The target is a bacterial HicB-like antitoxin domain-containing protein.

Target sequence: MKFKAVIRKGEDFGYVAEVPSLPGCVSQGDSIRKAIANIKEAIGLYIEDMKPEEIKKAADSKTELYEIAV

Starting minibinder sequence: NGEIYRYTAAMTFDVLLPSGEDFIEYYPPRSVEVTEEEFRRLLAEAVARNEQEVREEVAKDFGVSESEIEITPESFVSAVLLN

Folding the sequences together gives this model.
């Protein structure tokens, strides 16, 4: 089961990782590699309270980035 | 005397490592007020610059050569006429 992580630079330094299909699942690291390692751990904790069907749906979800409507 | 628009653009870089691991690096929206011709040029330049920055950061952080990294860029653009 595979989740797609999205990484961006943090406000001061470092990197923030999040998983769009798991709202609120975020982590940080002072390098991209560390942010990825931390988001993998966060995913594990996040899904502990989810039903198996919900986990599969989130893992199968396509990652979408929003266009700005004007 | 061309028409001036406010362009807002965000970008993603889908990074694939030689290990097979992948992730997306995201550049949040930024805006410029320019003609369409100028925007096309500025966007192409920004995509190329940011892709190289991502390649260098990832190579350093993961200890791989830049040539081993595949990057697929994508842009997300909106425009509002100002004149």
């Amino acid at each position: 089961m595979k989740f797609k992580a999205v990484i961006r630079k943090g406000e001061d330094f470092g990197y923030v990782a999040e998983v769009p299909s798991l709202p609120g699942c975020v982590s940080q690291g002072d390098s991209i590699r560390k942010a990825i390692a931390n988001i993998k751990e966060a995913i594990g904790l996040y899904i502990e309270d989810m039903k198996p069907e919900e986990i599969k749906k989130a893992a199968d979800s396509k990652t979408e980035l929003y266009e700005i409507a004007v | 005397n061309g028409e001036i628009y406010r362009y807002t653009a965000a970008m993603t870089f889908d990074v694939l490592l030689p290990s097979g691991e992948d992730f997306i690096e995201y550049y949040p929206p930024r805006s410029v007020e320019v003609t369409e011709e100028e925007f096309r040029r500025l966007l192409a330049e920004a995509v190329a610059r940011n892709e190289q920055e991502v390649r260098e950061e990832v190579a350093k952080d993961f200890g791989v050569s830049e040539s081993e990294i595949e990057i697929t860029p994508e842009s997300f653009v909106s425009a509002v006429l100002l004149n």

All structures and effects on binding described here are computed predictions, not laboratory measurements.

Trial 1 mutates binder phenylalanine 23 to isoleucine and glutamate 25 to aspartate. On strand 2, Phe23 rests against target Ile7, Ile32 and Ile36, while Glu25 grazes target Ile7, Tyr15 and Ile32. How is the favorability of binding affected?

Prediction: It falls sharply, and the binder cannot be placed with confidence. Losing the aromatic ring may be responsible, though neither mutation is tested alone. The starting sequence remains the working design.

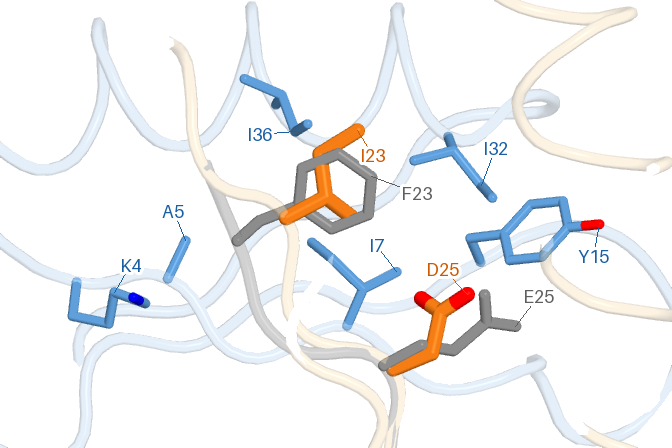
Phenylalanine 23 to isoleucine and glutamate 25 to aspartate, overlaid on the earlier pose, with old side chains gray, new ones orange and target residues, including Ile7 and Ile32, blue. Only one of the repeated predictions is pictured each time, with dashes for its possible hydrogen bonds; the text counts only contacts that most of the models share.

Trial 2 mutates binder glutamate 25 to phenylalanine and proline 29 to lysine. Glu25 makes only those glancing contacts, and Pro29, in a loop, brushes target Ile68. True or false: this costs some binding.

Prediction: False; binding improves, and both mutations enter the working design. Phe25 lies against target Ile7, Arg8, Tyr15 and Ile32, and binder Tyr26 gains a hydrogen bond to Arg8. Lys29 hardly reaches the target, so a ring covering this largely nonpolar patch is the likelier cause.

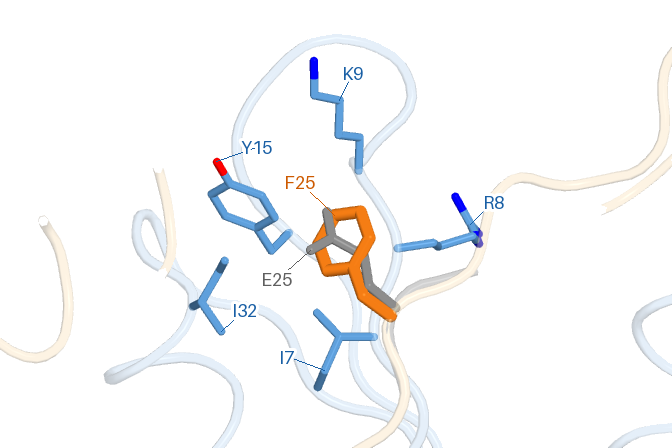
Glutamate 25 to phenylalanine, with target Ile7, Arg8, Tyr15 and Ile32.

Trial 3 mutates binder lysine 60 to arginine, at a helix position without lasting target contact. True or false: relative to the working design, this favors binding.

Prediction: False; binding is about the same, and the mutation is not kept. Arg60 preserves the charge and likewise finds no steady partner.

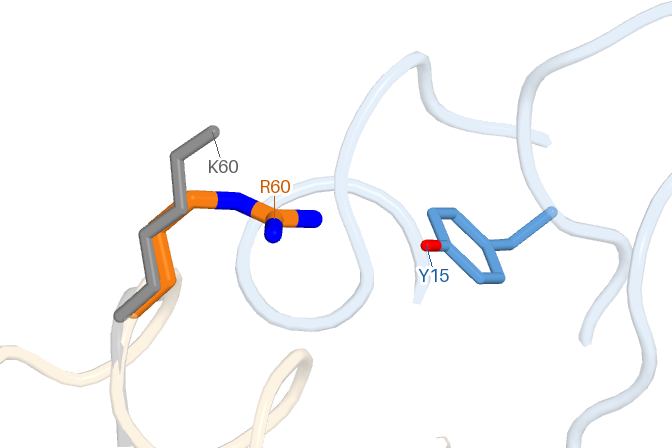
Lysine 60 to arginine, with target Tyr15.

Trial 4 mutates valine 58 to leucine and aspartate 61 to asparagine in the binder's helix. Val58 grazes target Ile32, while Asp61 contacts target Ser31 and hydrogen-bonds with Ile32 and Arg33. What happens to the favorability of binding?

Prediction: It goes down. Leu58 meets Ile32 and Asn61 keeps the hydrogen bonds, but binder Phe23 loses Ile32. Leucine may crowd the ring, or aspartate's charge may better suit the start of the target's helix.

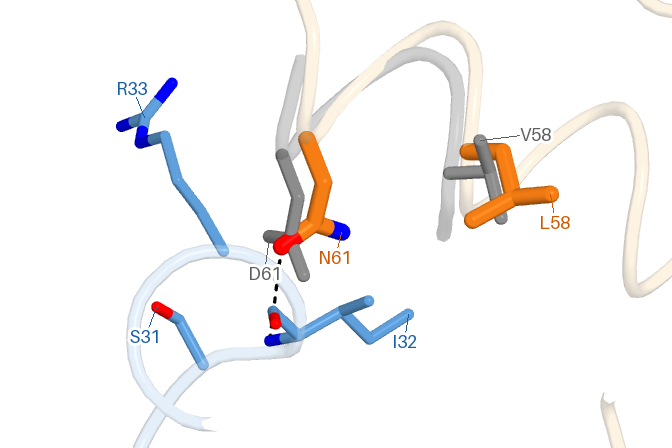
Valine 58 to leucine and aspartate 61 to asparagine, with target Ser31, Ile32 and Arg33.

Trial 5 mutates binder glutamate 53 to tryptophan, lysine 60 to arginine and phenylalanine 76 to isoleucine. Only Glu53, on the helix, has a steady contact, a salt bridge to target Lys9. True or false: the binder gives up some binding.

Prediction: False; it gains binding, and all three carry forward. Trp53 lies against target Lys9 and Tyr15, and Ile76, on strand 4, reaches target Tyr66. Either may help by burying nonpolar surface; Arg60 remains unengaged.

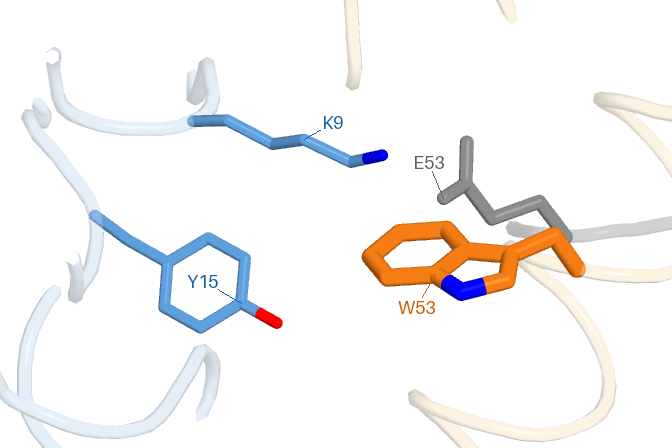
Glutamate 53 to tryptophan, with target Lys9 and Tyr15.

Trial 6 mutates binder isoleucine 76 to valine, shortening the side chain that touches target Tyr66. True or false: this favors binding.

Prediction: True, and Val76 joins the working design. It contacts target Leu65, while binder Ala10 and Ile24 gain target Ala69 and Ile68, respectively. The smaller residue may let this target helix settle closer.

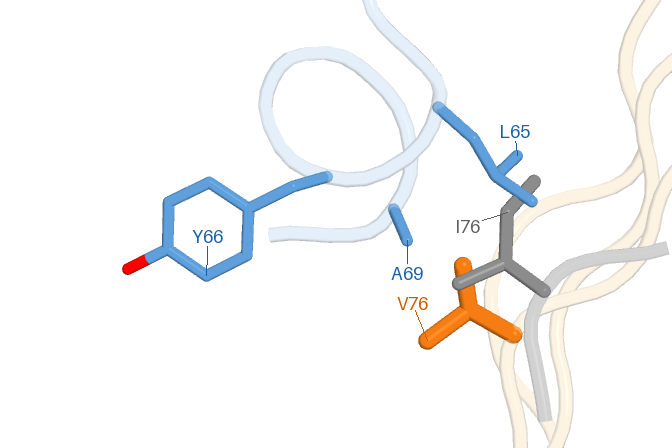
Isoleucine 76 to valine, with target Leu65, Tyr66 and Ala69.

Trial 7 mutates binder phenylalanine 62 to isoleucine and glutamate 74 to glycine. Helical Phe62 leans on target Arg33 and Ile36; Glu74, on strand 4, brushes target Leu65. How does the favorability of binding change?

Prediction: It goes down. Ile62 keeps Arg33 but loses Ile36, and Gly74 has no lasting contact. Isoleucine may lack the reach, and glycine may loosen the strand.

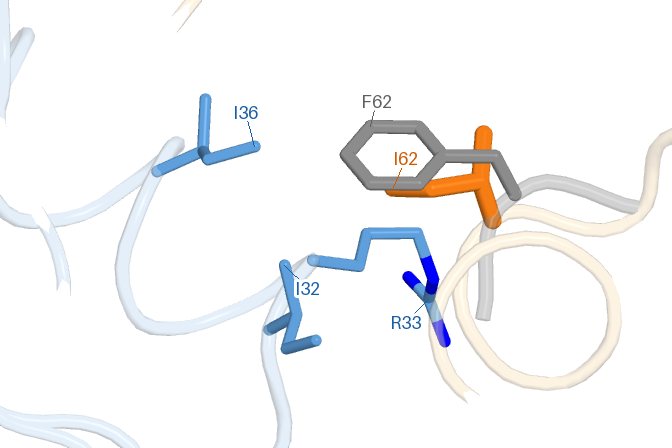
Phenylalanine 62 to isoleucine, with target Ile32, Arg33 and Ile36.

Trial 8 mutates binder alanine 10 to serine and tryptophan 53 to glutamate. Ala10, on strand 1, touches target Ala69, and Trp53 covers target Lys9 and Tyr15. True or false: this costs binding.

Prediction: True, binding weakens. Ser10 leaves Ala69, and Glu53 restores the Lys9 salt bridge, which apparently cannot repay the lost nonpolar contacts.

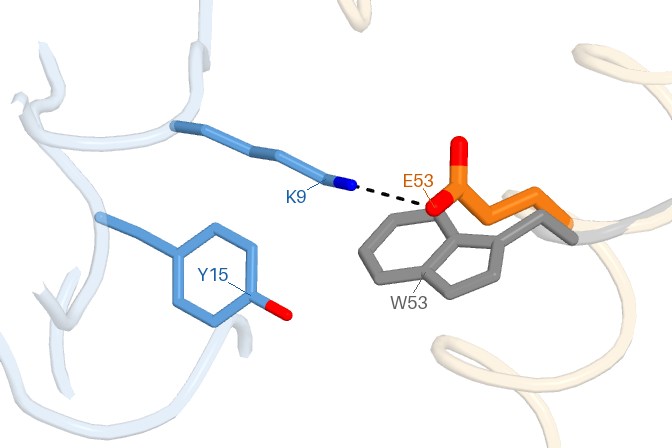
Tryptophan 53 to glutamate, with target Lys9 and Tyr15.

Trial 9 mutates binder phenylalanine 23 to methionine and lysine 29 to methionine. Phe23 sits among target Ile7, Ile32 and Ile36; Lys29 just reaches target Ala69. True or false: the pair favors binding.

Prediction: False; it strongly disfavors binding, and no reliable complex emerges. Since position 29 is peripheral, the likelier problem is that flexible methionine cannot replace a rigid ring at 23.

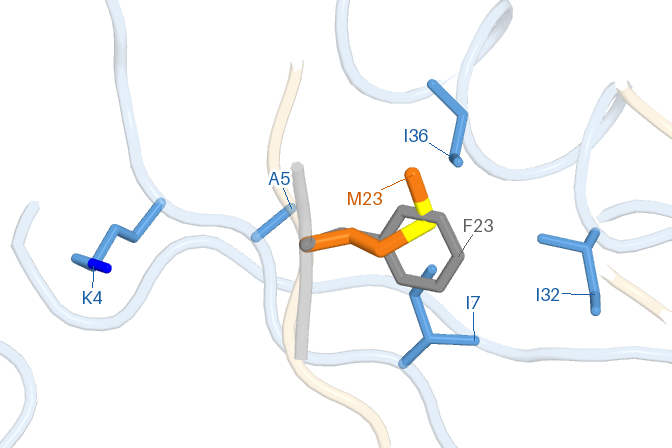
Phenylalanine 23 to methionine, with target Ile7, Ile32 and Ile36.

Trial 10 mutates binder proline 28 to aspartate, in a loop that skims target Arg8. How is the favorability of binding affected?

Prediction: It drops steeply. Asp28 still only skims Arg8, forming no salt bridge, and binder Ala10, Thr12 and Ile24 lose target Ala69, Ile68 and Thr63, respectively. Proline's rigidity may hold the neighboring strands in position.

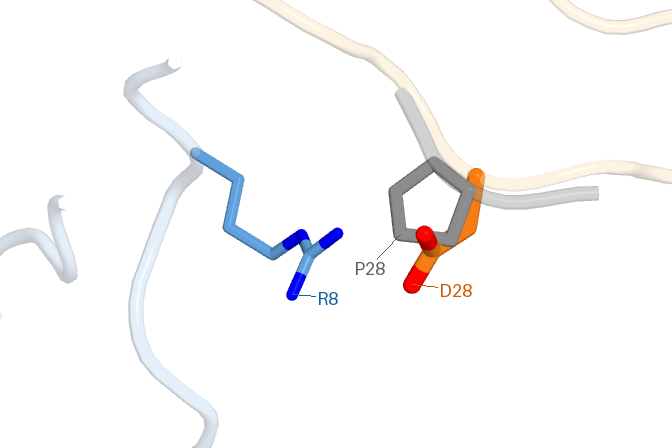
Proline 28 to aspartate, with target Arg8.

Trial 11 mutates binder valine 58 to lysine, where valine lightly touches target Ile32. True or false: some binding is lost.

Prediction: True, and the loss is large, leaving no dependable placement. A long, charged side chain probably cannot be accommodated beside the target's isoleucines.

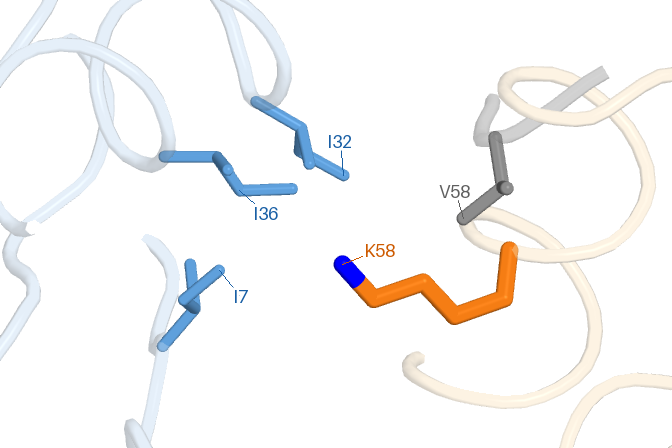
Valine 58 to lysine, with target Ile7, Ile32 and Ile36.

Trial 12 mutates binder phenylalanine 25 to methionine, tyrosine 27 to phenylalanine and tryptophan 53 to glutamate. Phe25 covers target Ile7, Arg8, Tyr15 and Ile32; Tyr27 grazes target Lys9; Trp53 rests on Lys9 and Tyr15. True or false: these favor binding over the working design.

Prediction: False; they disfavor it. Met25 loses Arg8, Phe27 has no steady partner, and Glu53 trades packing for the Lys9 salt bridge. Reduced aromatic coverage is a plausible cause.

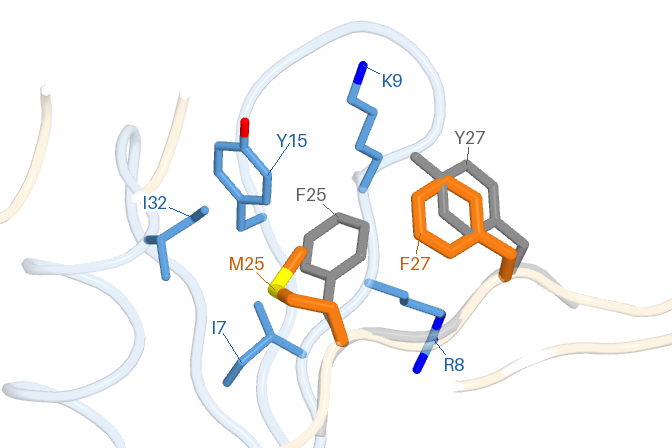
Phenylalanine 25 to methionine and tyrosine 27 to phenylalanine, with target Ile7, Arg8, Lys9 and Tyr15.

Trial 13 mutates binder isoleucine 24 to threonine. Its backbone pairs with target Ala5 and Ile7, and its side chain meets target Lys4, Val6, Thr63 and Ile68. What happens to the favorability of binding?

Prediction: It goes down. Thr24 keeps the pairing and hydrogen-bonds to Lys4, but the packing disappears, as does binder Asp22's salt bridge to Lys4. This site seems to need nonpolar bulk.

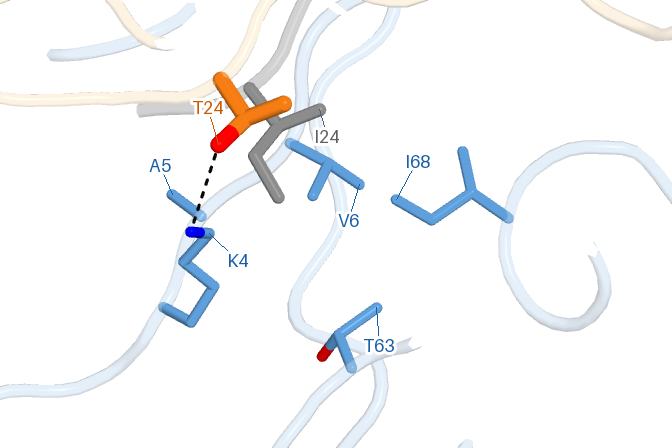
Isoleucine 24 to threonine, with target Lys4, Val6, Thr63 and Ile68.

Trial 14 mutates binder glutamate 21 to isoleucine, aspartate 22 to glutamate and phenylalanine 25 to methionine. Salt bridges link Glu21 to target Lys40 and Asp22 to target Lys2 and Lys4; Phe25 covers the patch around target Tyr15. True or false: this sacrifices binding.

Prediction: True, binding declines. Of those bridges, only the one to Lys4 survives, and Met25 loses target Ile32. Both losses may contribute.

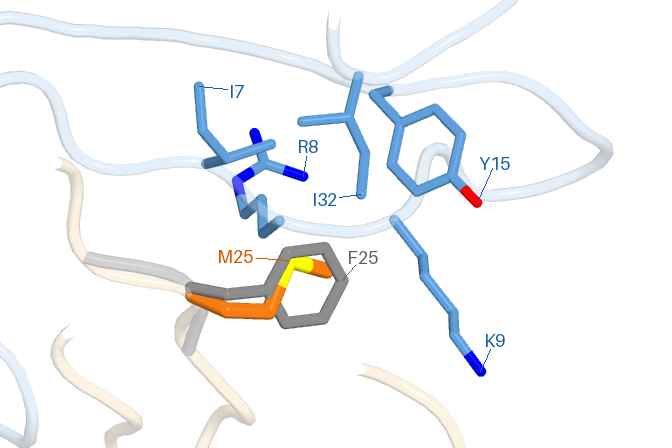
Phenylalanine 25 to methionine, with target Ile7, Arg8, Tyr15 and Ile32.

Trial 15 mutates binder phenylalanine 23 to tyrosine and glutamate 74 to lysine. Phe23 nestles among the target's isoleucines, and Glu74 brushes target Leu65. True or false: this favors binding.

Prediction: False; binding is heavily disfavored, and the binder's position becomes uncertain. Burying a hydroxyl in nonpolar surroundings may be costly, though the charge reversal could also matter.

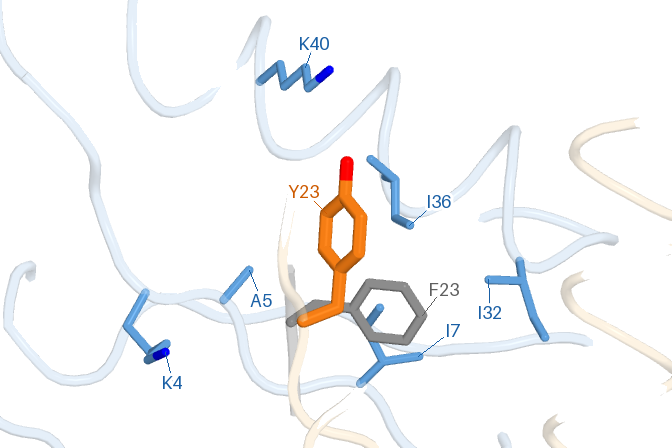
Phenylalanine 23 to tyrosine, with target Ile7, Ile32 and Ile36.

Trial 16 mutates binder phenylalanine 25 to methionine and glutamate 74 to methionine. Phe25 contacts target Ile7, Arg8, Tyr15 and Ile32, while Glu74 grazes target Leu65. How does the favorability of binding respond?

Prediction: It falls sharply. Met25 loses Arg8, Met74 finds no lasting partner, and binder Ala10, Thr12 and Ile24 lose contacts at target Ile68 and Ala69. The binder's sheet may shift against that helix.

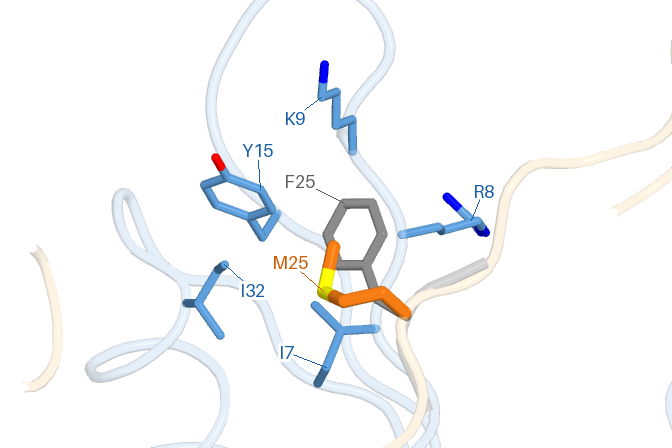
Phenylalanine 25 to methionine, beside target Ile7, Arg8, Tyr15 and Ile32.

Trial 17 mutates binder glutamate 21 to asparagine and glutamate 57 to methionine. Glu21 pairs with target Lys40; helical Glu57 hydrogen-bonds to target Tyr15 and touches Ile32. True or false: this costs binding.

Prediction: True, and by a wide margin. Met57 keeps Ile32, but the hydrogen bond and salt bridge vanish, along with some packing at target Ile68 and Ala69. The glutamates may help orient the binder.

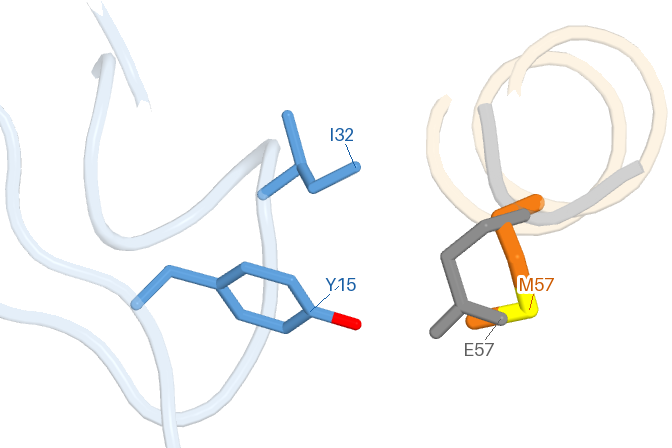
Glutamate 57 to methionine, with target Tyr15 and Ile32.

The best design overall is the working design from trial 6, predicted to bind far better than the start. It carries Phe25, Lys29, Trp53, Arg60 and Val76.

Final sequence: NGEIYRYTAAMTFDVLLPSGEDFIFYYPKRSVEVTEEEFRRLLAEAVARNEQWVREEVARDFGVSESEIEITPESVVSAVLLN

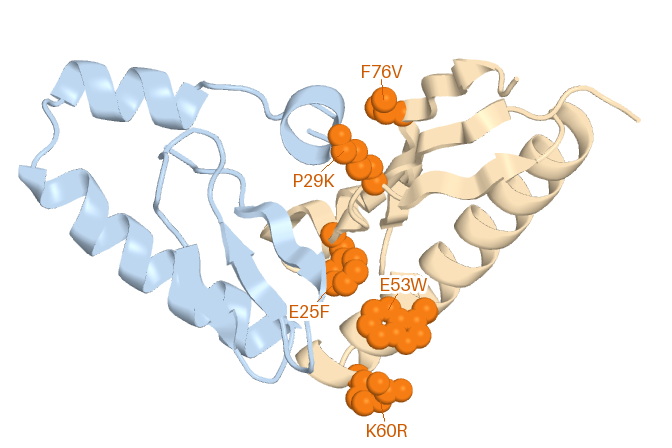
The final complex, with the target pale blue, the binder pale orange and side chains that differ from the start as orange spheres.

So what does this target want? The predictions favor a binder strand that pairs with the backbone of target Ala5 and Ile7 and presents large nonpolar side chains: Phe23 among the isoleucines, Ile24 toward Val6 and Ile68, Phe25 against Tyr15, and Tyr26 beside Arg8. From the binder's helix, they favor aromatic Trp53 and Phe62, with compact, nonpolar Val58. Small binder residues Ala10 and Val76 suit the target helix around Leu65 and Ala69, and Pro28 appears to support the fit. Around this core, they favor acidic binder residues: Glu21 and Asp22 for the target's lysines, and Glu57 and Asp61 for hydrogen bonds.

The predictions disfavor lysine at binder position 58, threonine at 24 and aspartate at 28, each tested alone. Every variant replacing Phe23, Phe25 or Trp53 also fares worse, consistently far worse for Phe23, although those mutations always come with others.